Engineer: How does a small helical protein grip a surface that mixes acidic side chains, which favor water, with nonpolar groups and loop backbone? That is the problem at this site on crotonobetainyl-CoA:carnitine CoA-transferase from an unclassified Mesorhizobium.

The target is: MHDEYDLQRFVSAQDPVYDDALAILRQGMMCTPYMEFIFPRLATRRSGTAPEPYSITSLDEASAYLSFPILGGRYRECVGTLQRLSGLSARAVFGEVDAKKLHASLTLFSEASNDEFLLETIFDVWFDGLLDEETMNDLYLIS

The starting 69-residue minibinder is: SAEEVTEEEAEEISAQLVDMIRALLEEGYSLATIYKEAMAFARQNPPAYKRLSRLVAKILKPVRRARKQ

Predicted complex (target, then binder):
Amino acid sequence: MHDEYDLQRFVSAQDPVYDDALAILRQGMMCTPYMEFIFPRLATRRSGTAPEPYSITSLDEASAYLSFPILGGRYRECVGTLQRLSGLSARAVFGEVDAKKLHASLTLFSEASNDEFLLETIFDVWFDGLLDEETMNDLYLIS
Amino acid sequence: SAEEVTEEEAEEISAQLVDMIRALLEEGYSLATIYKEAMAFARQNPPAYKRLSRLVAKILKPVRRARKQ
């Protein structure tokens, strides 16, 4: 399979730190130093600026990411870990900045997947049942 | 808490949103326009906002996937 989106960039970033990132999540904290490539987000809509290295530029890329065996497996493992930490808001556990980043990432990948329970139910646990409106707006503008 | 909408009222407002989305789809509006208008409708109903915003996403996701083809 050709890697038309260069998804290997995520594998390369994750491999040296993934076990550390997962351990941090299991402690009920956000993996702040690794957020950009563990929980990728849709590229920002800035005029004249190239996308950040670990941003996702389309729903097709996000779907390919989830279908890429090691990346999809890691993403689901991280989300499952967060699901088991239920009982508090994401803002209270992770802080405002990281909670916003997580919300945007989960919204992107939820829209890219076909009715995946884990990605569908996480919003009720951490985000009051809401999708990230900025991410949704951007997705419908580029679709 | 700010619950000023009964379950019955929330269902009626939800039906209005579905009808609006259906009408806009039948008129041939872009999904970007439909999403924008549907979310504006949801914002006009603060006690039901969470329910309506989730409904917009649920309705439009399969439409978006079908049109991508």
């Amino acid at each position: 399979m050709h890697d038309e989106y260069d998804l290997q960039r995520f594998v390369s970033a994750q491999d040296p730190v993934y076990d550390d990132a997962l351990a941090i999540l299991r402690q009920g904290m956000m993996c702040t130093p690794y957020m950009e490539f563990i929980f990728p987000r849709l590229a920002t809509r800035r005029s004249g600026t190239a996308p950040e290295p670990y941003s996702i530029t389309s729903l097709d890329e996000a779907s390919a990411y989830l279908s890429f065996p090691i990346l999809g497996g890691r993403y689901r493992e991280c989300v499952g870990t967060l699901q088991r930490l239920s009982g508090l808001s994401a803002r209270a556990v992770f802080g405002e900045v990281d909670a916003k980043k997580l919300h945007a990432s989960l919204t992107l990948f939820s829209e890219a997947s076909n009715d995946e329970f884990l990605l569908e139910t996480i919003f009720d646990v951490w985000f009051d049942g809401l999708l990230d409106e900025e991410t949704m707006n951007d997705l419908y503008l580029i679709s | 808490s700010a619950e000023e909408v009964t379950e019955e009222e929330a269902e009626e407002i939800s039906a209005q949103l579905v009808d609006m989305i259906r009408a806009l789809l039948e008129e041939g509006y872009s999904l970007a326009t439909i999403y924008k208008e549907a979310m504006a409708f949801a914002r006009q109903n603060p006690p039901a906002y969470k329910r309506l915003s989730r409904l917009v996403a649920k309705i439009l996701k399969p439409v978006r996937r079908a049109r991508k083809q």

Analyst: Every structure and binding effect here is a computational judgment from a model of the interface, not a measurement. Each mutant is compared with the baseline, the best design so far, and its mutations carry forward only if it does better.

Engineer: What does R43L/R65I do?

Analyst: It is predicted to be neutral, so the baseline stays. Binder helix 2 loses Arg43's salt bridge to target Glu133, and helix 3 loses Arg65's hydrogen bonds to target Glu111 through Asn114. New contacts from binder Tyr35 to target Asn137 and Leu141 may compensate.

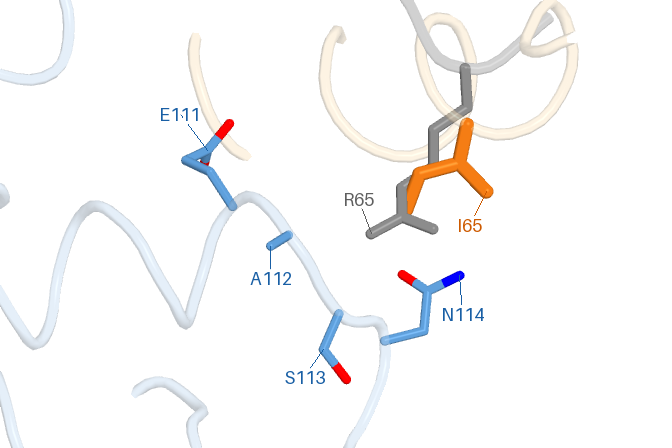
R65I beside target Glu111 through Asn114, with the old side chain gray, the new one orange and target residues blue. Here and below, any dashes link polar atoms that lie close in one sampled model; the text counts only contacts that most of the models share.

Engineer: And L31I/Y35H, in helix 2?

Analyst: That is predicted to weaken binding. Both new side chains still touch target Tyr140, and the histidine also keeps target Met136 and Asn137, so the contacts don't explain the decline.

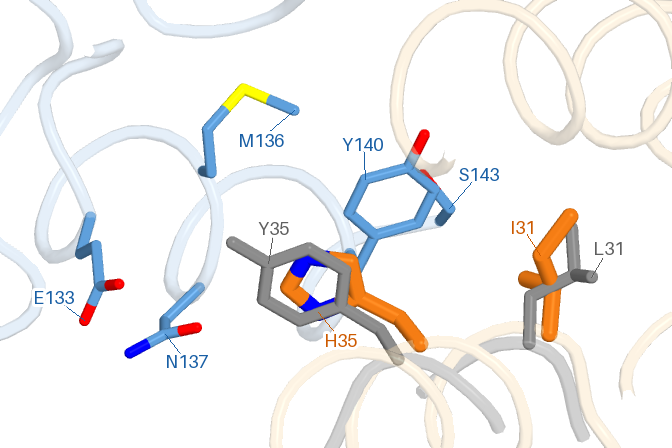
L31I/Y35H with target Met136, Asn137 and Tyr140.

Engineer: What about Y49N/K68E, in helix 3?

Analyst: The pair is predicted to be deleterious. The short asparagine loses the tyrosine's hydrogen bond to target Glu133. Binder Lys68 pairs with target Asp60, whereas glutamate puts a like charge there. Either change could be responsible.

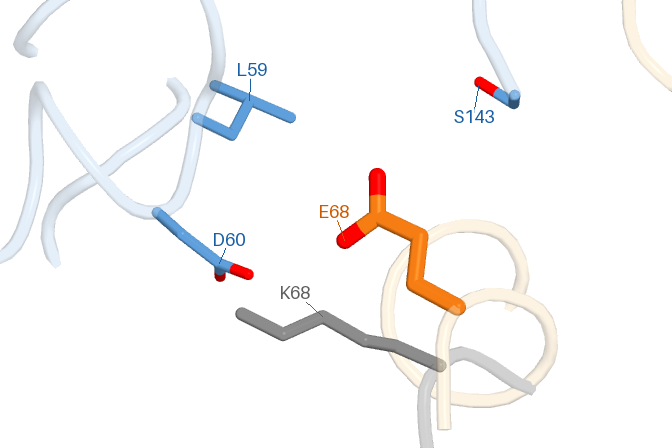
K68E near target Leu59, Asp60 and Ser143.

Engineer: How does K36F/V56I fare?

Analyst: It is predicted to strengthen binding and becomes the baseline. In binder helix 2, Lys36 has no steady partner, but Phe36 rests against target Asn137 and Leu141. Binder Tyr35 gains a hydrogen bond to target Asn137, and binder Lys61 a salt bridge to target Asp115. Position 56, in helix 3, makes no lasting contact either way. The ring plausibly buries more surface, though neither mutation is tested alone.

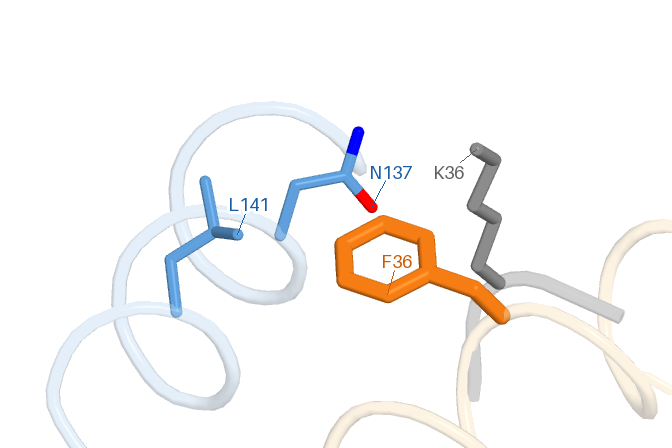
K36F with target Asn137 and Leu141.

Engineer: What happens with R54H/L60A, in helix 3?

Analyst: Binding is predicted to weaken sharply. In the baseline, binder Arg54 hydrogen-bonds to the backbone of target Gly129, and binder Leu60 lies against target Tyr140. The mutant cannot be placed reliably, so its contacts are unknown.

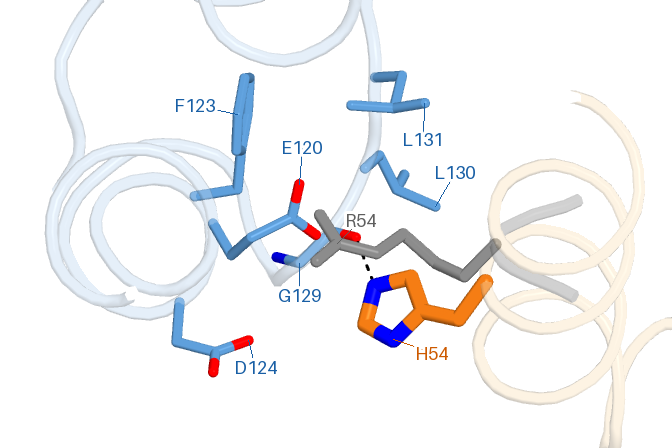
R54H near target Glu120, Asp124 and Gly129.

Engineer: And A32G/K50M?

Analyst: This one is predicted to be deleterious. In binder helix 3, Met50 keeps the lysine's packing against target Asp128 and Leu130 but loses the salt bridge to that aspartate. In helix 2, Gly32 only grazes the target, much as alanine does. The lost charge or glycine's poor helix propensity could be the cost.

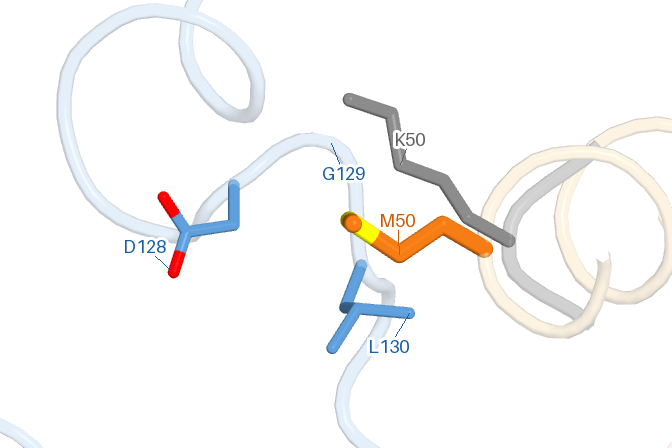
K50M beside target Asp128, Gly129 and Leu130.

Engineer: What comes of A32K/P62A?

Analyst: It is predicted to be beneficial, and both mutations join the baseline. Binder Lys32 reaches across target Tyr140 and Leu141, probably using its long hydrocarbon stem. Position 62 has no steady target contact before or after, but removing proline may steady helix 3. Binder Lys50 also gains a backbone hydrogen bond to target Asp128, while binder Arg64 and Arg65 shed some contact. The credit cannot be divided.

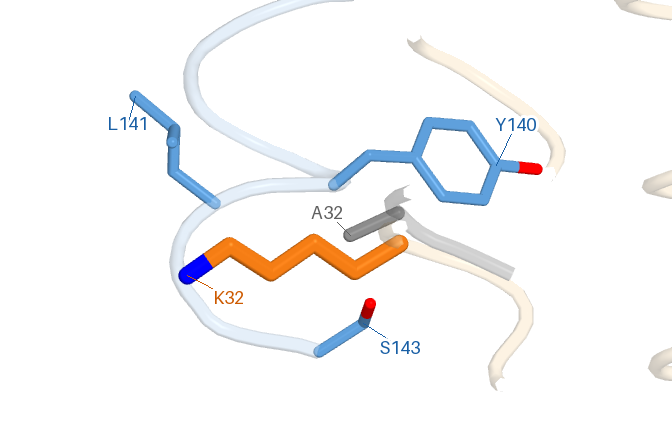
A32K with target Tyr140, Leu141 and Ser143.

Engineer: How about F36L/Y49K?

Analyst: That is predicted to weaken binding greatly. Binder Phe36 spans target Asn137, Tyr140 and Leu141, while leucine reaches only the last. Binder Lys49 forms a salt bridge with target Glu133 but loses the tyrosine's packing on target Leu130. A new charge pair apparently cannot make up for the two rings.

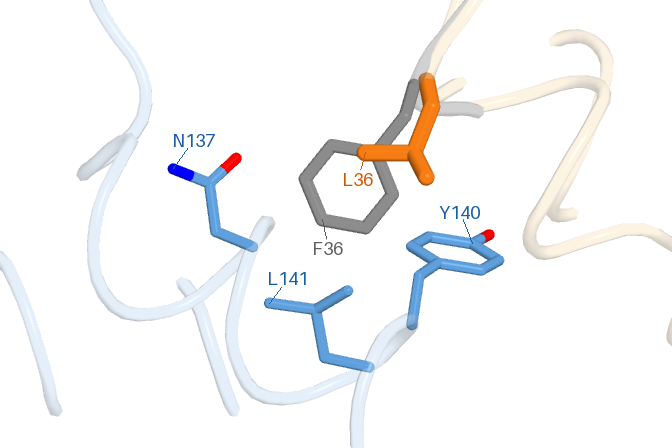
F36L beside target Asn137, Tyr140 and Leu141.

Engineer: And L60Q/R64K, in helix 3?

Analyst: It is predicted to be strongly deleterious. Binder Gln60 still touches target Tyr140 and even hydrogen-bonds to it. However, binder Arg64 holds target Glu111 by both charge and backbone, hydrogen-bonds to target Tyr140 and leans on target Leu59, whereas lysine merely brushes the surface. Losing that network may matter, as may stripping water from glutamine.

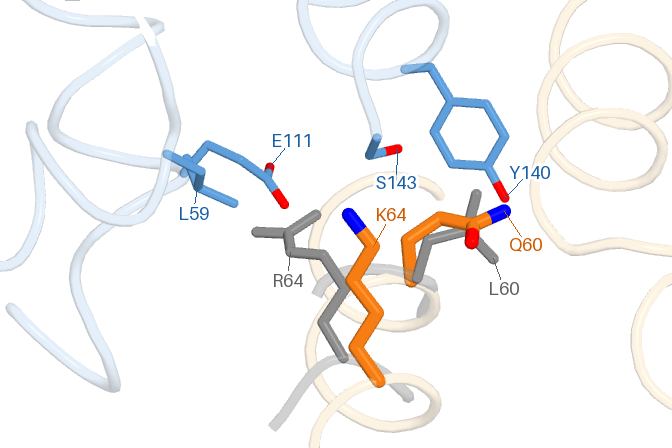
L60Q/R64K among target Leu59, Glu111 and Tyr140.

Engineer: What does Y49L/R54F give?

Analyst: Weaker binding is predicted. Binder Tyr49 engages target Leu130 and Glu133, and binder Arg54 bonds to the backbone of target Glu120 and Gly129. Neither replacement side chain can hydrogen-bond, which may be why neither finds a steady partner.

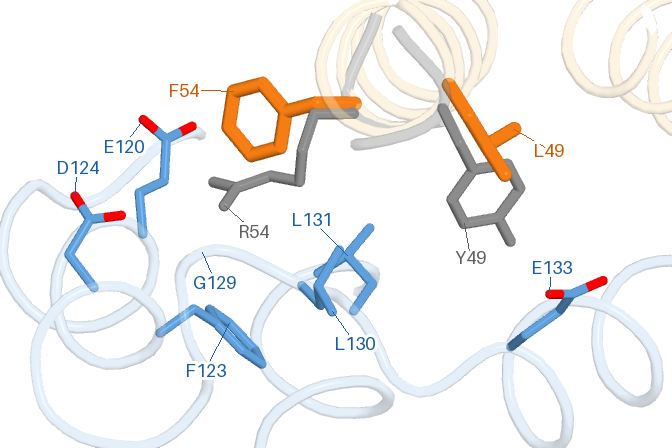
Y49L/R54F near target Glu120, Gly129, Leu130 and Glu133.

Engineer: And Y35E/M39L, in helix 2?

Analyst: The mutant is predicted to be severely deleterious, and its placement is uncertain. In the baseline, binder Tyr35 covers target Met136, Asn137 and Tyr140, while binder Met39 meets target Glu133. A carboxylate probably suits that partly nonpolar surface poorly, but the leucine could contribute.

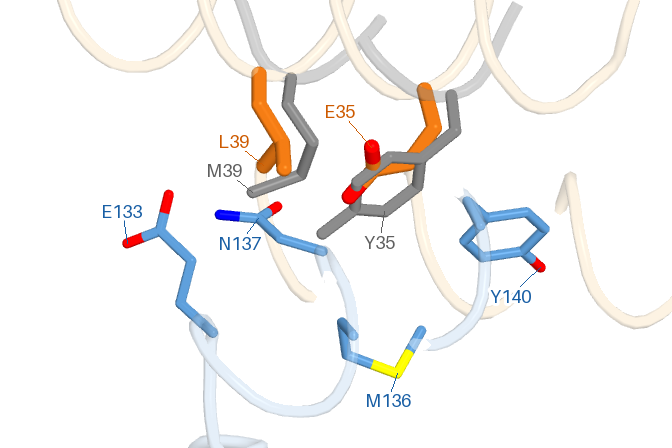
Y35E/M39L with target Glu133, Met136, Asn137 and Tyr140.

Engineer: What about K50T/R64L?

Analyst: It is predicted to weaken binding. Binder Thr50 still touches target Gly129 and Leu130, and binder Leu64 meets target Tyr140, but the salt bridges to target Asp128 and Glu111 disappear. Packing alone seems an inadequate substitute.

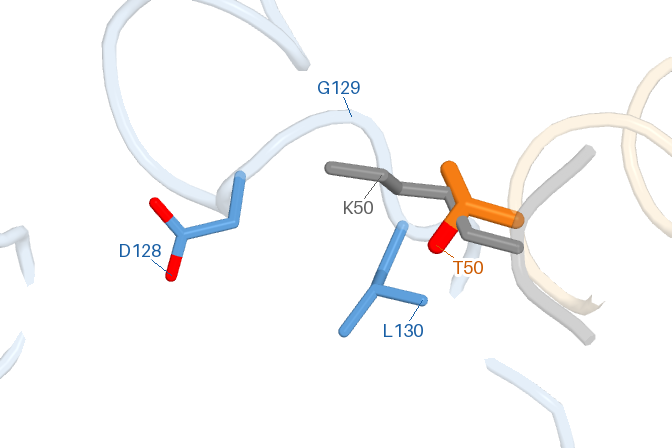
K50T beside target Asp128, Gly129 and Leu130.

Engineer: How does R43N/R64I compare?

Analyst: This pair is predicted to be deleterious. The salt bridges to target Glu133 and Glu111 go, leaving only glancing contacts. Since the neutral R43L/R65I mutant also lacks binder Arg43, position 64 is the likelier cause.

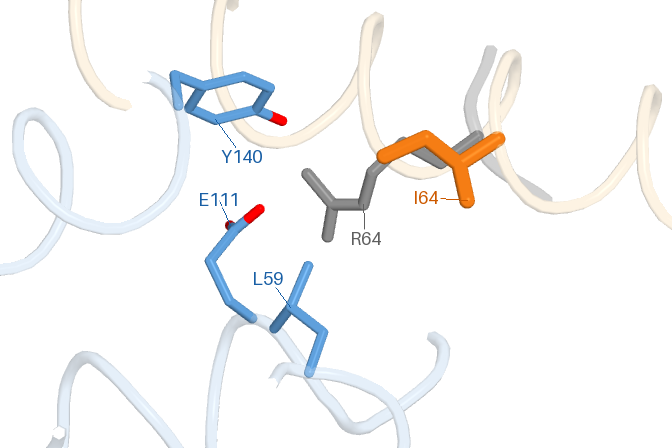
R64I with target Leu59, Glu111 and Tyr140.

Engineer: And Y35L/F36S?

Analyst: Binding is predicted to weaken. Binder Leu35 keeps target Met136 and Tyr140 but loses target Asn137, and binder Ser36 makes no stable contact. The smaller side chains probably leave this target helix less covered.

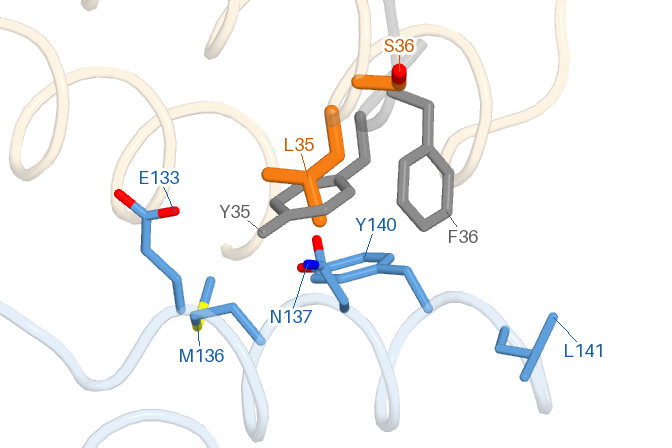
Y35L/F36S near target Met136, Asn137, Tyr140 and Leu141.

Engineer: What happens with F36E/M39E?

Analyst: A large loss of binding is predicted. Neither glutamate keeps its predecessor's packing, and binder Tyr35 and Tyr49 lose their hydrogen bonds to target Asn137 and Glu133. Repulsion from the acidic target may compound the loss of nonpolar surface.

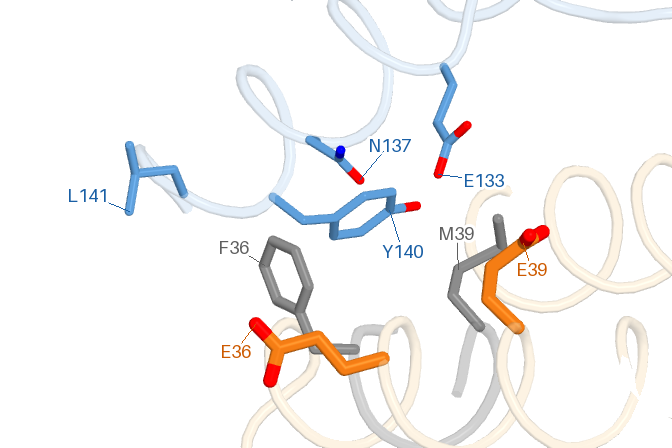
F36E/M39E with target Glu133, Asn137, Tyr140 and Leu141.

Engineer: And K32M/L60A?

Analyst: It is predicted to be highly deleterious, with no dependable bound arrangement. Both original side chains touch target Tyr140. Both mutants containing L60A fare this way, suggesting that the leucine's bulk matters, although that mutation never appears alone.

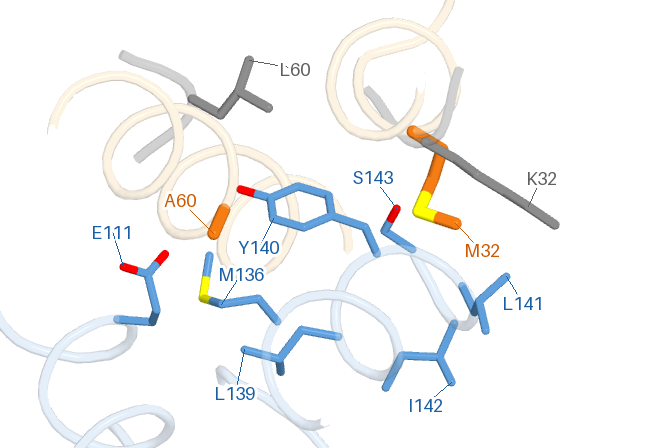
K32M/L60A laid onto the earlier design's pose, near target Met136, Tyr140 and Leu141.

Engineer: What does R64K/R65M do?

Analyst: It is predicted to weaken binding. Here binder Lys64 keeps the salt bridge to target Glu111 and the hydrogen bond to target Tyr140, but loses the backbone bond and the contact with target Leu59. At binder position 65, a salt bridge to target Asp115 gives way to packing against target Asn114. Arginine's branched tip may serve more partners than lysine can, though either mutation could carry the cost.

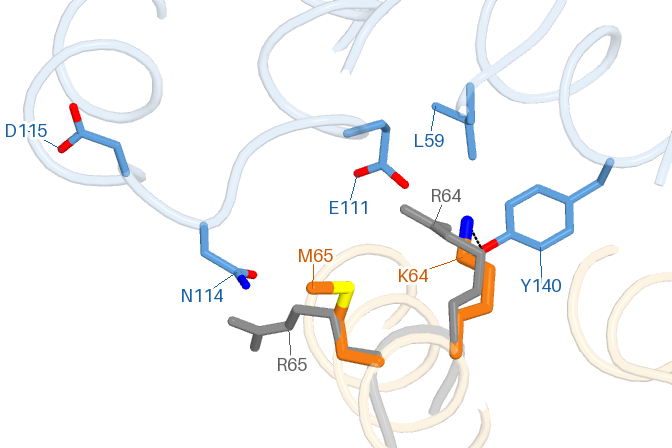
R64K/R65M among target Leu59, Glu111, Asn114, Asp115 and Tyr140.

Engineer: Which design comes out best overall?

Analyst: The one carrying A32K/K36F/V56I/P62A. It is predicted to bind far better than the start, with a confidently modelled interface.

Its sequence is: SAEEVTEEEAEEISAQLVDMIRALLEEGYSLKTIYFEAMAFARQNPPAYKRLSRLIAKILKAVRRARKQ

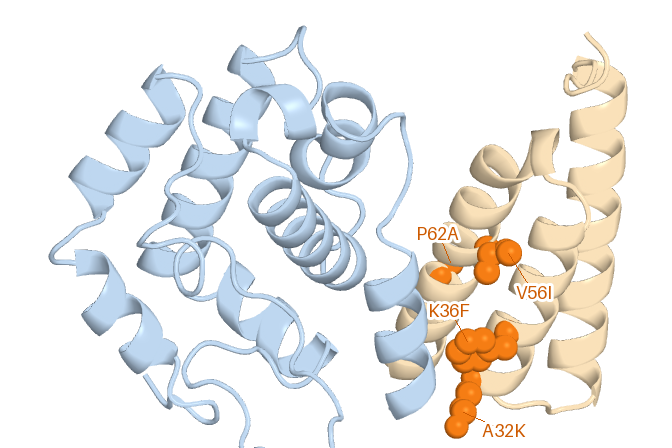
The final complex, with the target pale blue, the binder pale orange and side chains that differ from the start as orange spheres.

Engineer: So what does this target want from a binder?

Analyst: The predictions favor broad coverage of the target helix bearing Met136, Asn137, Tyr140 and Leu141. On the binder, that means aromatic rings at 35 and 36, a long side chain such as lysine at 32, and leucine at 60.

Around that patch they favor hydrogen-bond donors and positive charge: binder Tyr49 for target Glu133, Lys50 for target Asp128, Arg54 for the target backbone, Lys68 for target Asp60, and especially Arg64 for target Glu111 and Tyr140. Binder Arg43 and Arg65 look more negotiable, at least in the starting design.

They disfavor acidic residues at the interface, smaller packing side chains, nonpolar replacements for most of those donors, and possibly proline within helix 3. Because the mutations come in pairs, each single-position preference remains an inference.